A leucine on one of the target's helices lay at the center of the binding site, where all three binding loops of a nanobody (VHH) met. The target was tumor necrosis factor receptor superfamily member 6, better known as Fas. Nothing here was measured; every structure and every effect on binding was predicted.

Target sequence: MTFSDTIFCFSDVDLSKYILAIAELMELDKVKKFVRKNGISETKIDEIKNDYFQNTAEQKIQMLQWWYQSHGKKDAYHTLIKSLKKINCCALAERIQDIVMKDIKNSTSDNRNENESENYLSSS

Starting nanobody: QVQLVESGGGSAQPGGSLRLSCAVSGSTSSLLVVGWFRQAPGKQRELVARIFRPADLPNYADSVKGRFTISRDNGWNTVYLQSNSLKPEDSAVYYCNVYTLGSGGGGYYQYWGQGTQVTVSS

Backbone model:
């Protein structure tokens, strides 16, 4: 499929591939704000913080993973992007969209076109 | 399910270079992140560099940015760290590290290599 299927493909993006990268790009306070707005209880947030005490990187991964497991795959990508824009994280949303689009482009290319942008080498 | 073996460590003079390699074997189709951490005596293990396999996205610690370059082969069977402009502060045991995606997206699993010593004379 061409045009219409591209739109549905983005709606059905499997975020499990990207959660680690998304967690790296997000500060912990933004991860917490996102998961709270999307139905994850304070009890679960506290549980993750206790389970991964002093490991901020793992806390972010586990919070996003728990949200994704609870939400399910349908429309998860759209929900993530929409929620980030609503919490004034538009630049972050754009970076995530760029990562996903580049990954999809690479996956459909036989030649492994590795014209990677140095913009993804951000120090944060 | 994944085994990691580091090589390429050793001694260098300040300003010198070393190229570290990590051989990744086992079930490599589920790799999501590959990278390098380091630990100096009496210090906590810290990130050096890693690649997020989706979009082939490298990420570097500030302390090595511009001096170290992470790369990998096309099959993700070997991950490299080209360590240039070495400083005594870079002396540490360097560990290869990967994350894999569990079956059905049910979790993330982390694996570590045994480590390789890098010593930069002062």

Numbering ran sequentially along each chain, with no antibody scheme, making that leucine target L20. Around it sat the binder's L32 and V33 from CDR1, F52 from CDR2, and Y99 and Y108 from CDR3. CDR2 also reached target E24 and I99. Each candidate made one or two replacements in the binder, always starting from the running best.

## Candidate 1: G107->E + Y108->L

The computed verdict on G107->E + Y108->L was a probable large loss in affinity. In CDR3, G107 had only grazed target Q65, whereas Y108 had lain against target I19, L20, I61 and Q65 and hydrogen-bonded to Q65 and the S16 backbone. Leucine offered neither ring nor hydroxyl, but the variant had no reliable pose, and the two effects could not be separated. The starting design was kept.

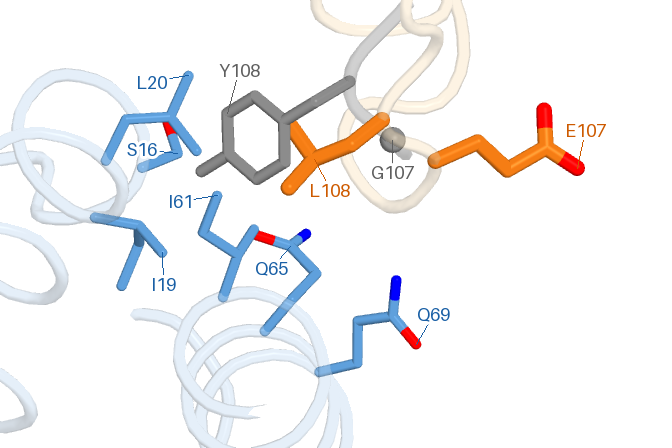
Y108->L + G107->E near target S16, I19, L20, I61 and Q65, with old side chains gray, new ones orange and target residues blue. Only one of the repeated predictions is pictured each time, with dashes for its possible hydrogen bonds; the text goes by what most predictions agree on, which may be fewer bonds.

## Candidate 2: Y108->V

With Y108->V, the binder was predicted to bind the target far less readily. Valine was hydrophobic but probably too short to span the surface from target S16 to Q65, and its side chain could form no hydrogen bonds. The variant could not be placed with confidence and was dropped.

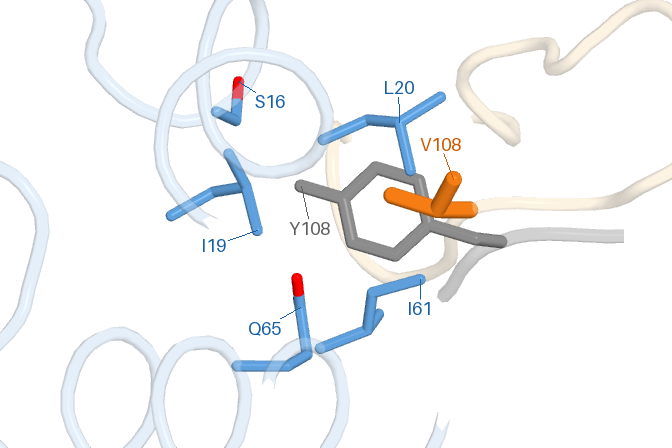
Y108->V beside target S16, I19, L20, I61 and Q65.

## Candidate 3: Y108->S

Y108->S amounted to a severe downgrade in predicted binding, again with no dependable pose. Serine retained a hydroxyl but held it close to the backbone. A hydroxyl was apparently of little use without the ring's reach and packing surface, and Y108 stayed.

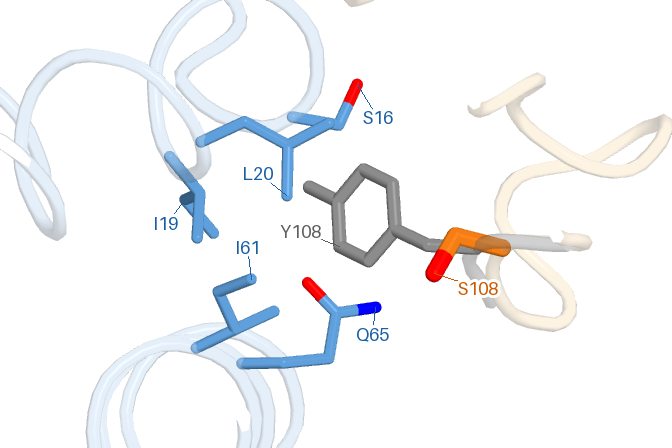
Y108->S overlaid on the earlier pose, with target S16, I19, L20, I61 and Q65.

## Candidate 4: Y99->R

Judged against the running best, Y99->R conferred improved predicted binding. Tyrosine at this CDR3 position had rested on target L20. Arginine kept that contact and added a salt bridge to target E58, and the pose shifted. It probably suited a spot where a hydrophobic residue neighbored an acid, offering a hydrocarbon stem to one and a positive tip to the other. This design became the running best.

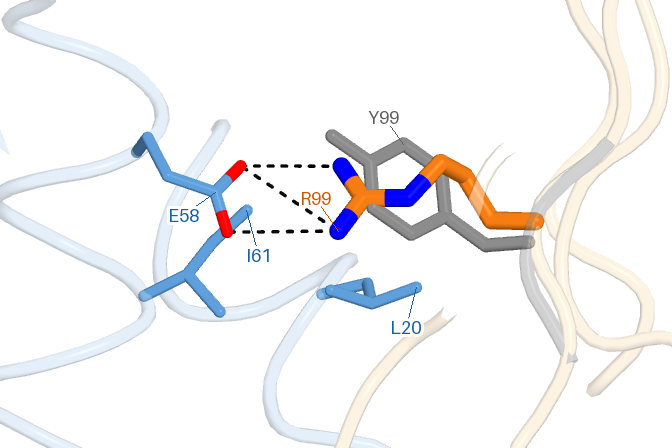
Y99->R beside target L20, E58 and I61.

## Candidate 5: R99->W

Versus the running best, R99->W bound worse in the model. Tryptophan still leaned on target L20 but gave up the salt bridge to E58. This supported the inference that charge was worth more here than a large aromatic surface, and R99 was retained.

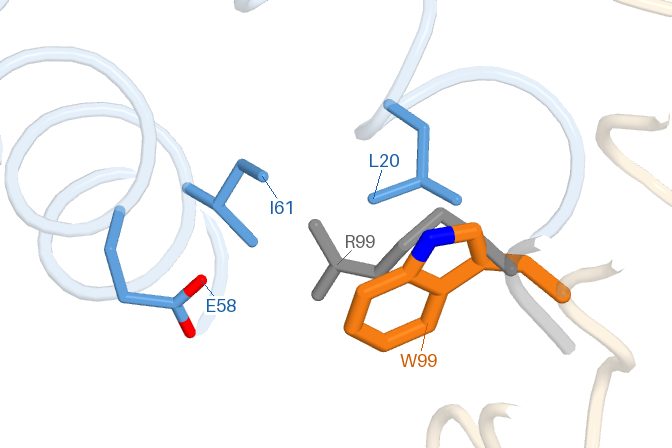
R99->W beside target L20, E58 and I61.

## Candidate 6: R53->K + P54->S

Calculations indicated that R53->K + P54->S disfavored complex formation. Neither residue at CDR2 position 53 touched the target steadily. P54 had met target Y18, and serine met both Y18 and D103, so the contacts did not explain the loss. Proline's rigidity may have helped shape the loop, though its role was not isolated. Neither replacement was kept.

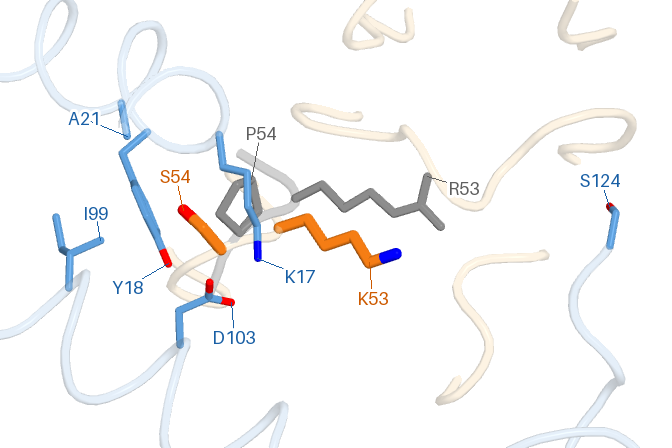
P54->S + R53->K near target K17, Y18, A21, I99 and D103.

## Candidate 7: F52->L

The prediction for F52->L read as a probable loss in affinity. From CDR2, phenylalanine had covered target L20, A21 and E24, whereas leucine reached only E24 in a shifted pose. The broad ring seemed better able to lie along this helix than a smaller, branched side chain, and F52 stayed.

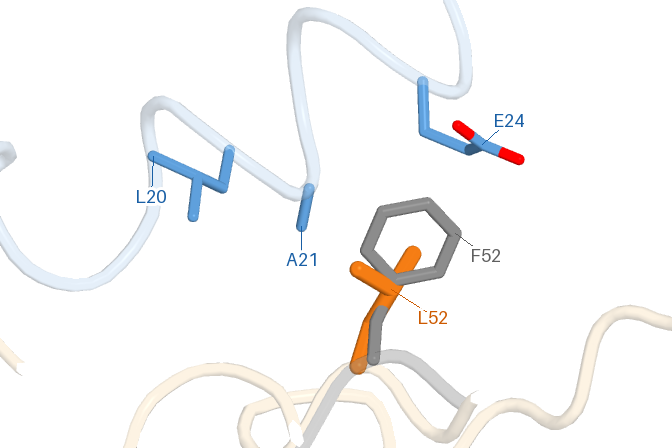
F52->L beside target L20, A21 and E24.

## Candidate 8: A55->N

Once A55->N was introduced, the binder was expected to engage the target much less readily. This CDR2 alanine had nestled against target I99 and K102. A larger, polar amide may have fitted poorly there, although no trustworthy pose emerged to show it. The replacement was discarded.

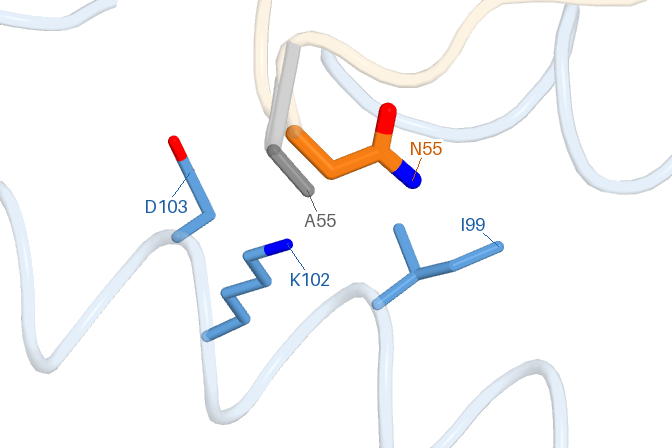
A55->N overlaid on the earlier pose, with target I99, K102 and D103.

## Candidate 9: N59->Y

N59->Y was best viewed as roughly neutral for predicted binding. The CDR2 asparagine had just brushed target E24, and tyrosine lay more fully against it. Extra contact with a charged side chain apparently earned little on its own, and the running best kept N59.

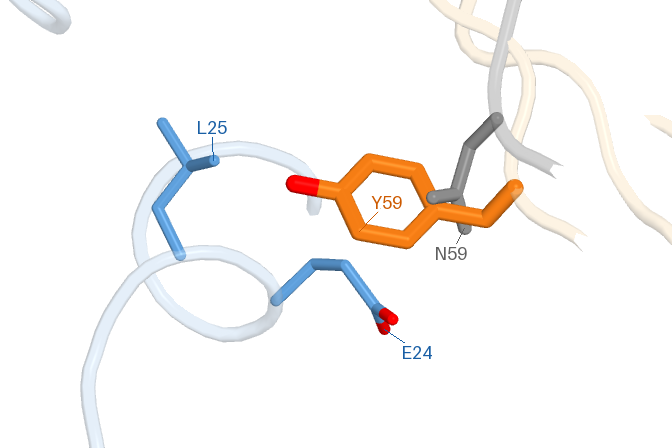
N59->Y beside target E24 and L25.

## Candidate 10: A55->P + R99->Y

Set against the running best, A55->P + R99->Y gave greatly diminished binding in the model. Proline kept alanine's contact with target I99 but lost K102. Tyrosine touched target L20 and I61 and traded the E58 salt bridge for a hydrogen bond. Undoing the earlier arginine replacement probably cost something, and proline may also have strained CDR2. The pair was dropped.

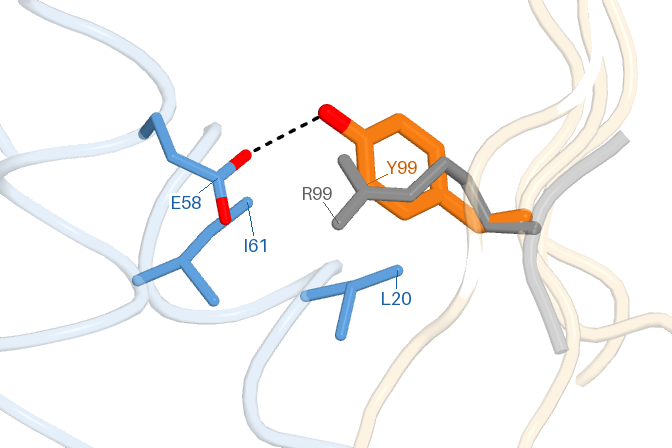
R99->Y beside target L20, E58 and I61.

## Candidate 11: P54->A + R99->V

Compared with the running best, P54->A + R99->V was predicted to bind far worse. Alanine preserved the contact with target Y18, but valine scarcely reached target L20 and could not pair with E58. The pose moved, and binder Y108 lost its contact with target I19. The lost contacts pointed toward position 99 without clearing position 54, and neither replacement went forward.

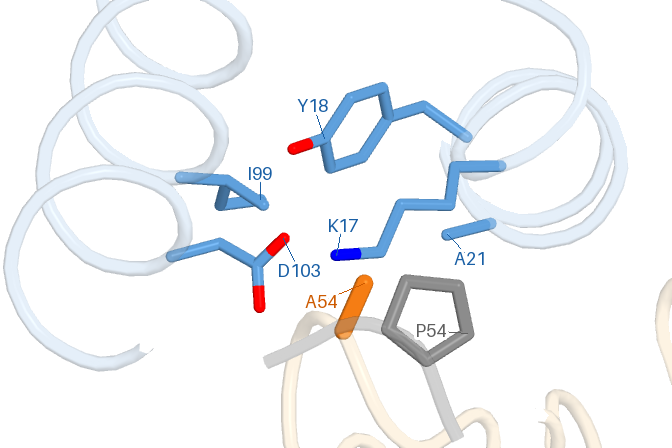
P54->A near target K17, Y18, A21, I99 and D103.

## Candidate 12: V33->K + Y108->W

By calculation, V33->K + Y108->W strongly disfavored the complex, leaving no credible pose. Binder V33 had touched target L20, an unpromising neighbor for a charged lysine. Tryptophan kept position 108 aromatic but was bulkier and lacked tyrosine's hydroxyl. Either change could have been responsible, and both were discarded.

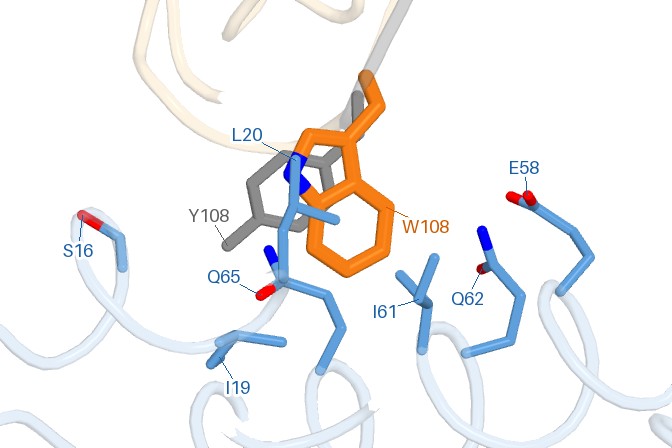
Y108->W overlaid on the earlier pose, near target S16, I19, L20, I61 and Q65.

## Candidate 13: L57->G + G105->S

For L57->G + G105->S, the modelled outcome was a likely drop in affinity. Glycine removed the hydrophobic contact between CDR2 residue L57 and target I99. In CDR3, G105 had skimmed target Q65 and Q69, and serine skimmed only Q69. The missing leucine was a plausible cause but was not tested alone. The running best stood.

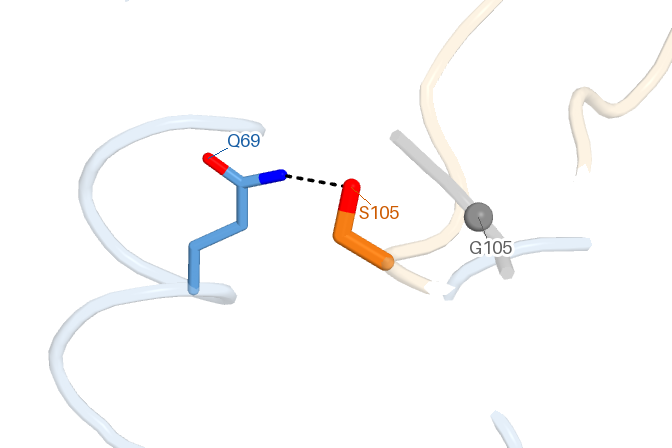
G105->S beside target Q69.

## Candidate 14: R50->Y

Carrying R50->Y, the binder was predicted to associate with the target far less readily. R50 in CDR2 had formed a salt bridge with target E24, which a neutral tyrosine could not reproduce. Losing that charge pair was the likely cause, though the variant's pose was too uncertain to inspect. R50 remained.

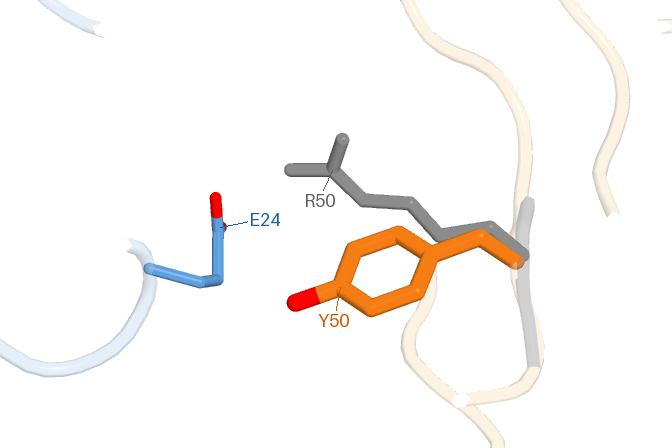
R50->Y overlaid on the earlier pose, with target E24.

## Candidate 15: L32->Y

L32->Y counted as a major downgrade to computed binding. The CDR1 leucine had fitted against target K17 and L20. A longer, rigid ring may have crowded that helix, but no reliable placement was available to confirm a clash. L32 was kept.

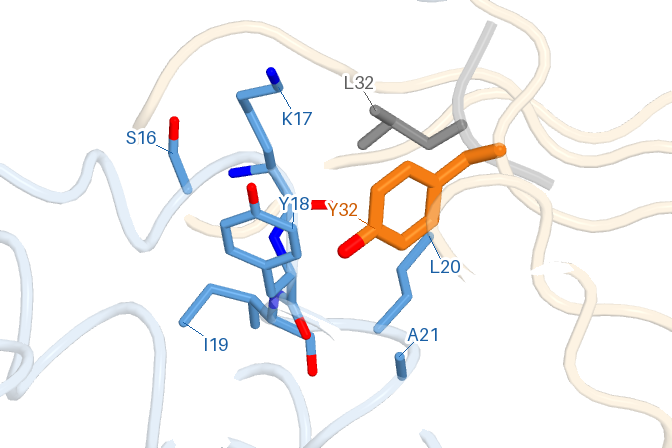
L32->Y beside target residues S16 through A21.

## Candidate 16: F52->I + Y108->D

Relative to the running best, F52->I + Y108->D conferred sharply reduced predicted binding, with no convincing pose. The pair removed rings from both CDR2 and CDR3 that had bordered target L20, and aspartate brought a charge to a largely hydrophobic patch. The result agreed with the single replacements at both positions, and the pair was dropped.

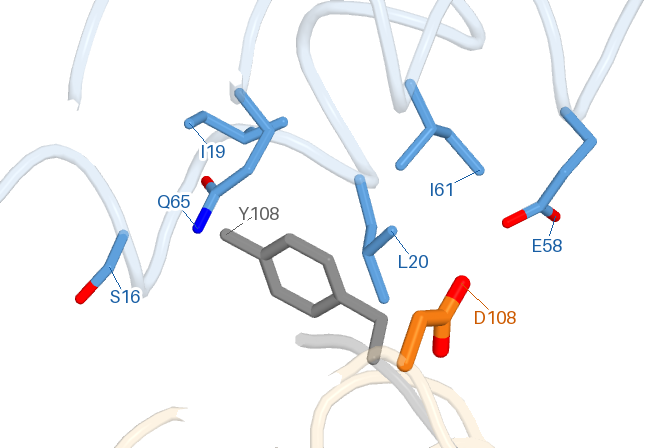
Y108->D overlaid on the earlier pose, near target S16, I19, L20, E58, I61 and Q65.

## Candidate 17: F52->M + P54->T

Next to the running best, F52->M + P54->T was computed to bind worse. In a shifted pose, methionine held on to target L20 and E24 but lost A21, while threonine kept target Y18 and added D103. Exchanging two rings for more flexible residues may have loosened CDR2, though their shares were unknown. Neither was adopted.

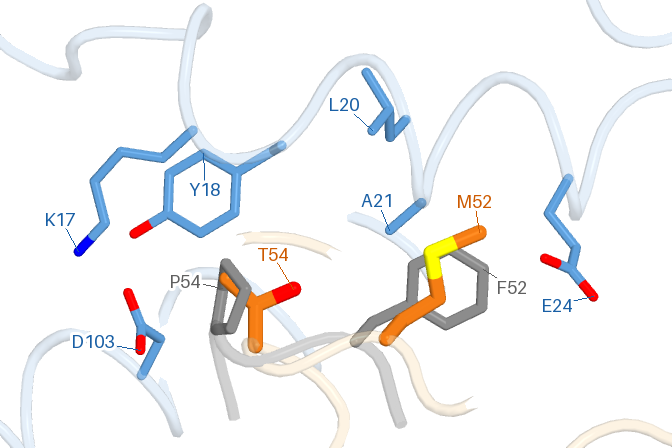
P54->T + F52->M near target K17, Y18, L20, A21, E24 and D103.

## Candidate 18: V33->L + G104->N

The calculations indicated that V33->L + G104->N favored complex formation. Leucine touched target L20 as valine had, and CDR3 position 104 made no lasting contact before or after. The pose shifted, however. Binder F52 left target L20 and E24 and gained Y18 and I99, binder L57 gained target K102, and binder P54 lost target Y18. The larger leucine may have reseated the nanobody, or asparagine may have reshaped CDR3, so neither earned sole credit. Both were carried forward.

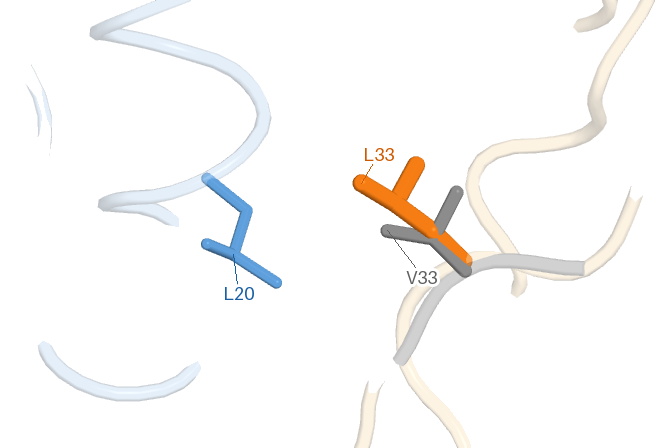
V33->L beside target L20.

## The final design and its lessons

Candidate 18 was the best overall, carrying V33->L + Y99->R + G104->N. It was predicted to bind better than the start, with moderate confidence in its modelled interface.

Final nanobody: QVQLVESGGGSAQPGGSLRLSCAVSGSTSSLLLVGWFRQAPGKQRELVARIFRPADLPNYADSVKGRFTISRDNGWNTVYLQSNSLKPEDSAVYYCNVRTLGSNGGGYYQYWGQGTQVTVSS

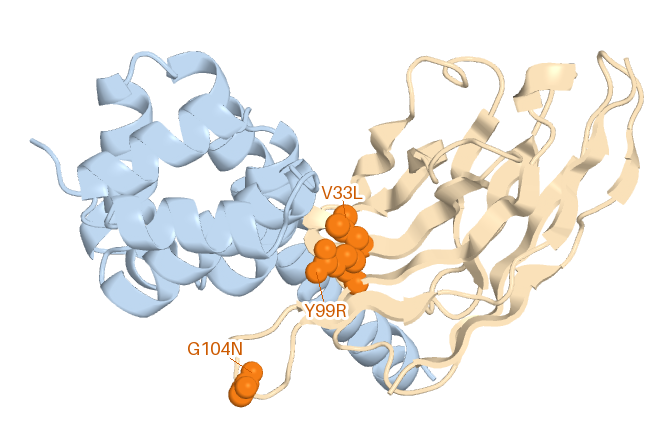
The whole final complex, with the target pale blue, the binder pale orange and side chains that differ from the start as orange spheres.

The predictions favored a binder that surrounded target L20 with hydrophobic surface and met the nearby acids with positive charge. That meant arginines at binder positions 50 and 99, paired with target E24 and E58, and aliphatic side chains at 32 and 33, with L33 supported only alongside N104. It also meant tyrosine at 108, whose ring covered target I19 and L20 while the residue hydrogen-bonded to target S16 and Q65. In CDR2, they favored an aromatic F52 and a small A55 and, on the weaker evidence of paired replacements, a rigid P54 and a hydrophobic L57. Position 59 accepted either asparagine or tyrosine.

The changes to avoid, by these predictions, were removing either arginine's charge, shrinking Y108 or F52, and putting larger, more polar side chains at binder positions 32 and 55.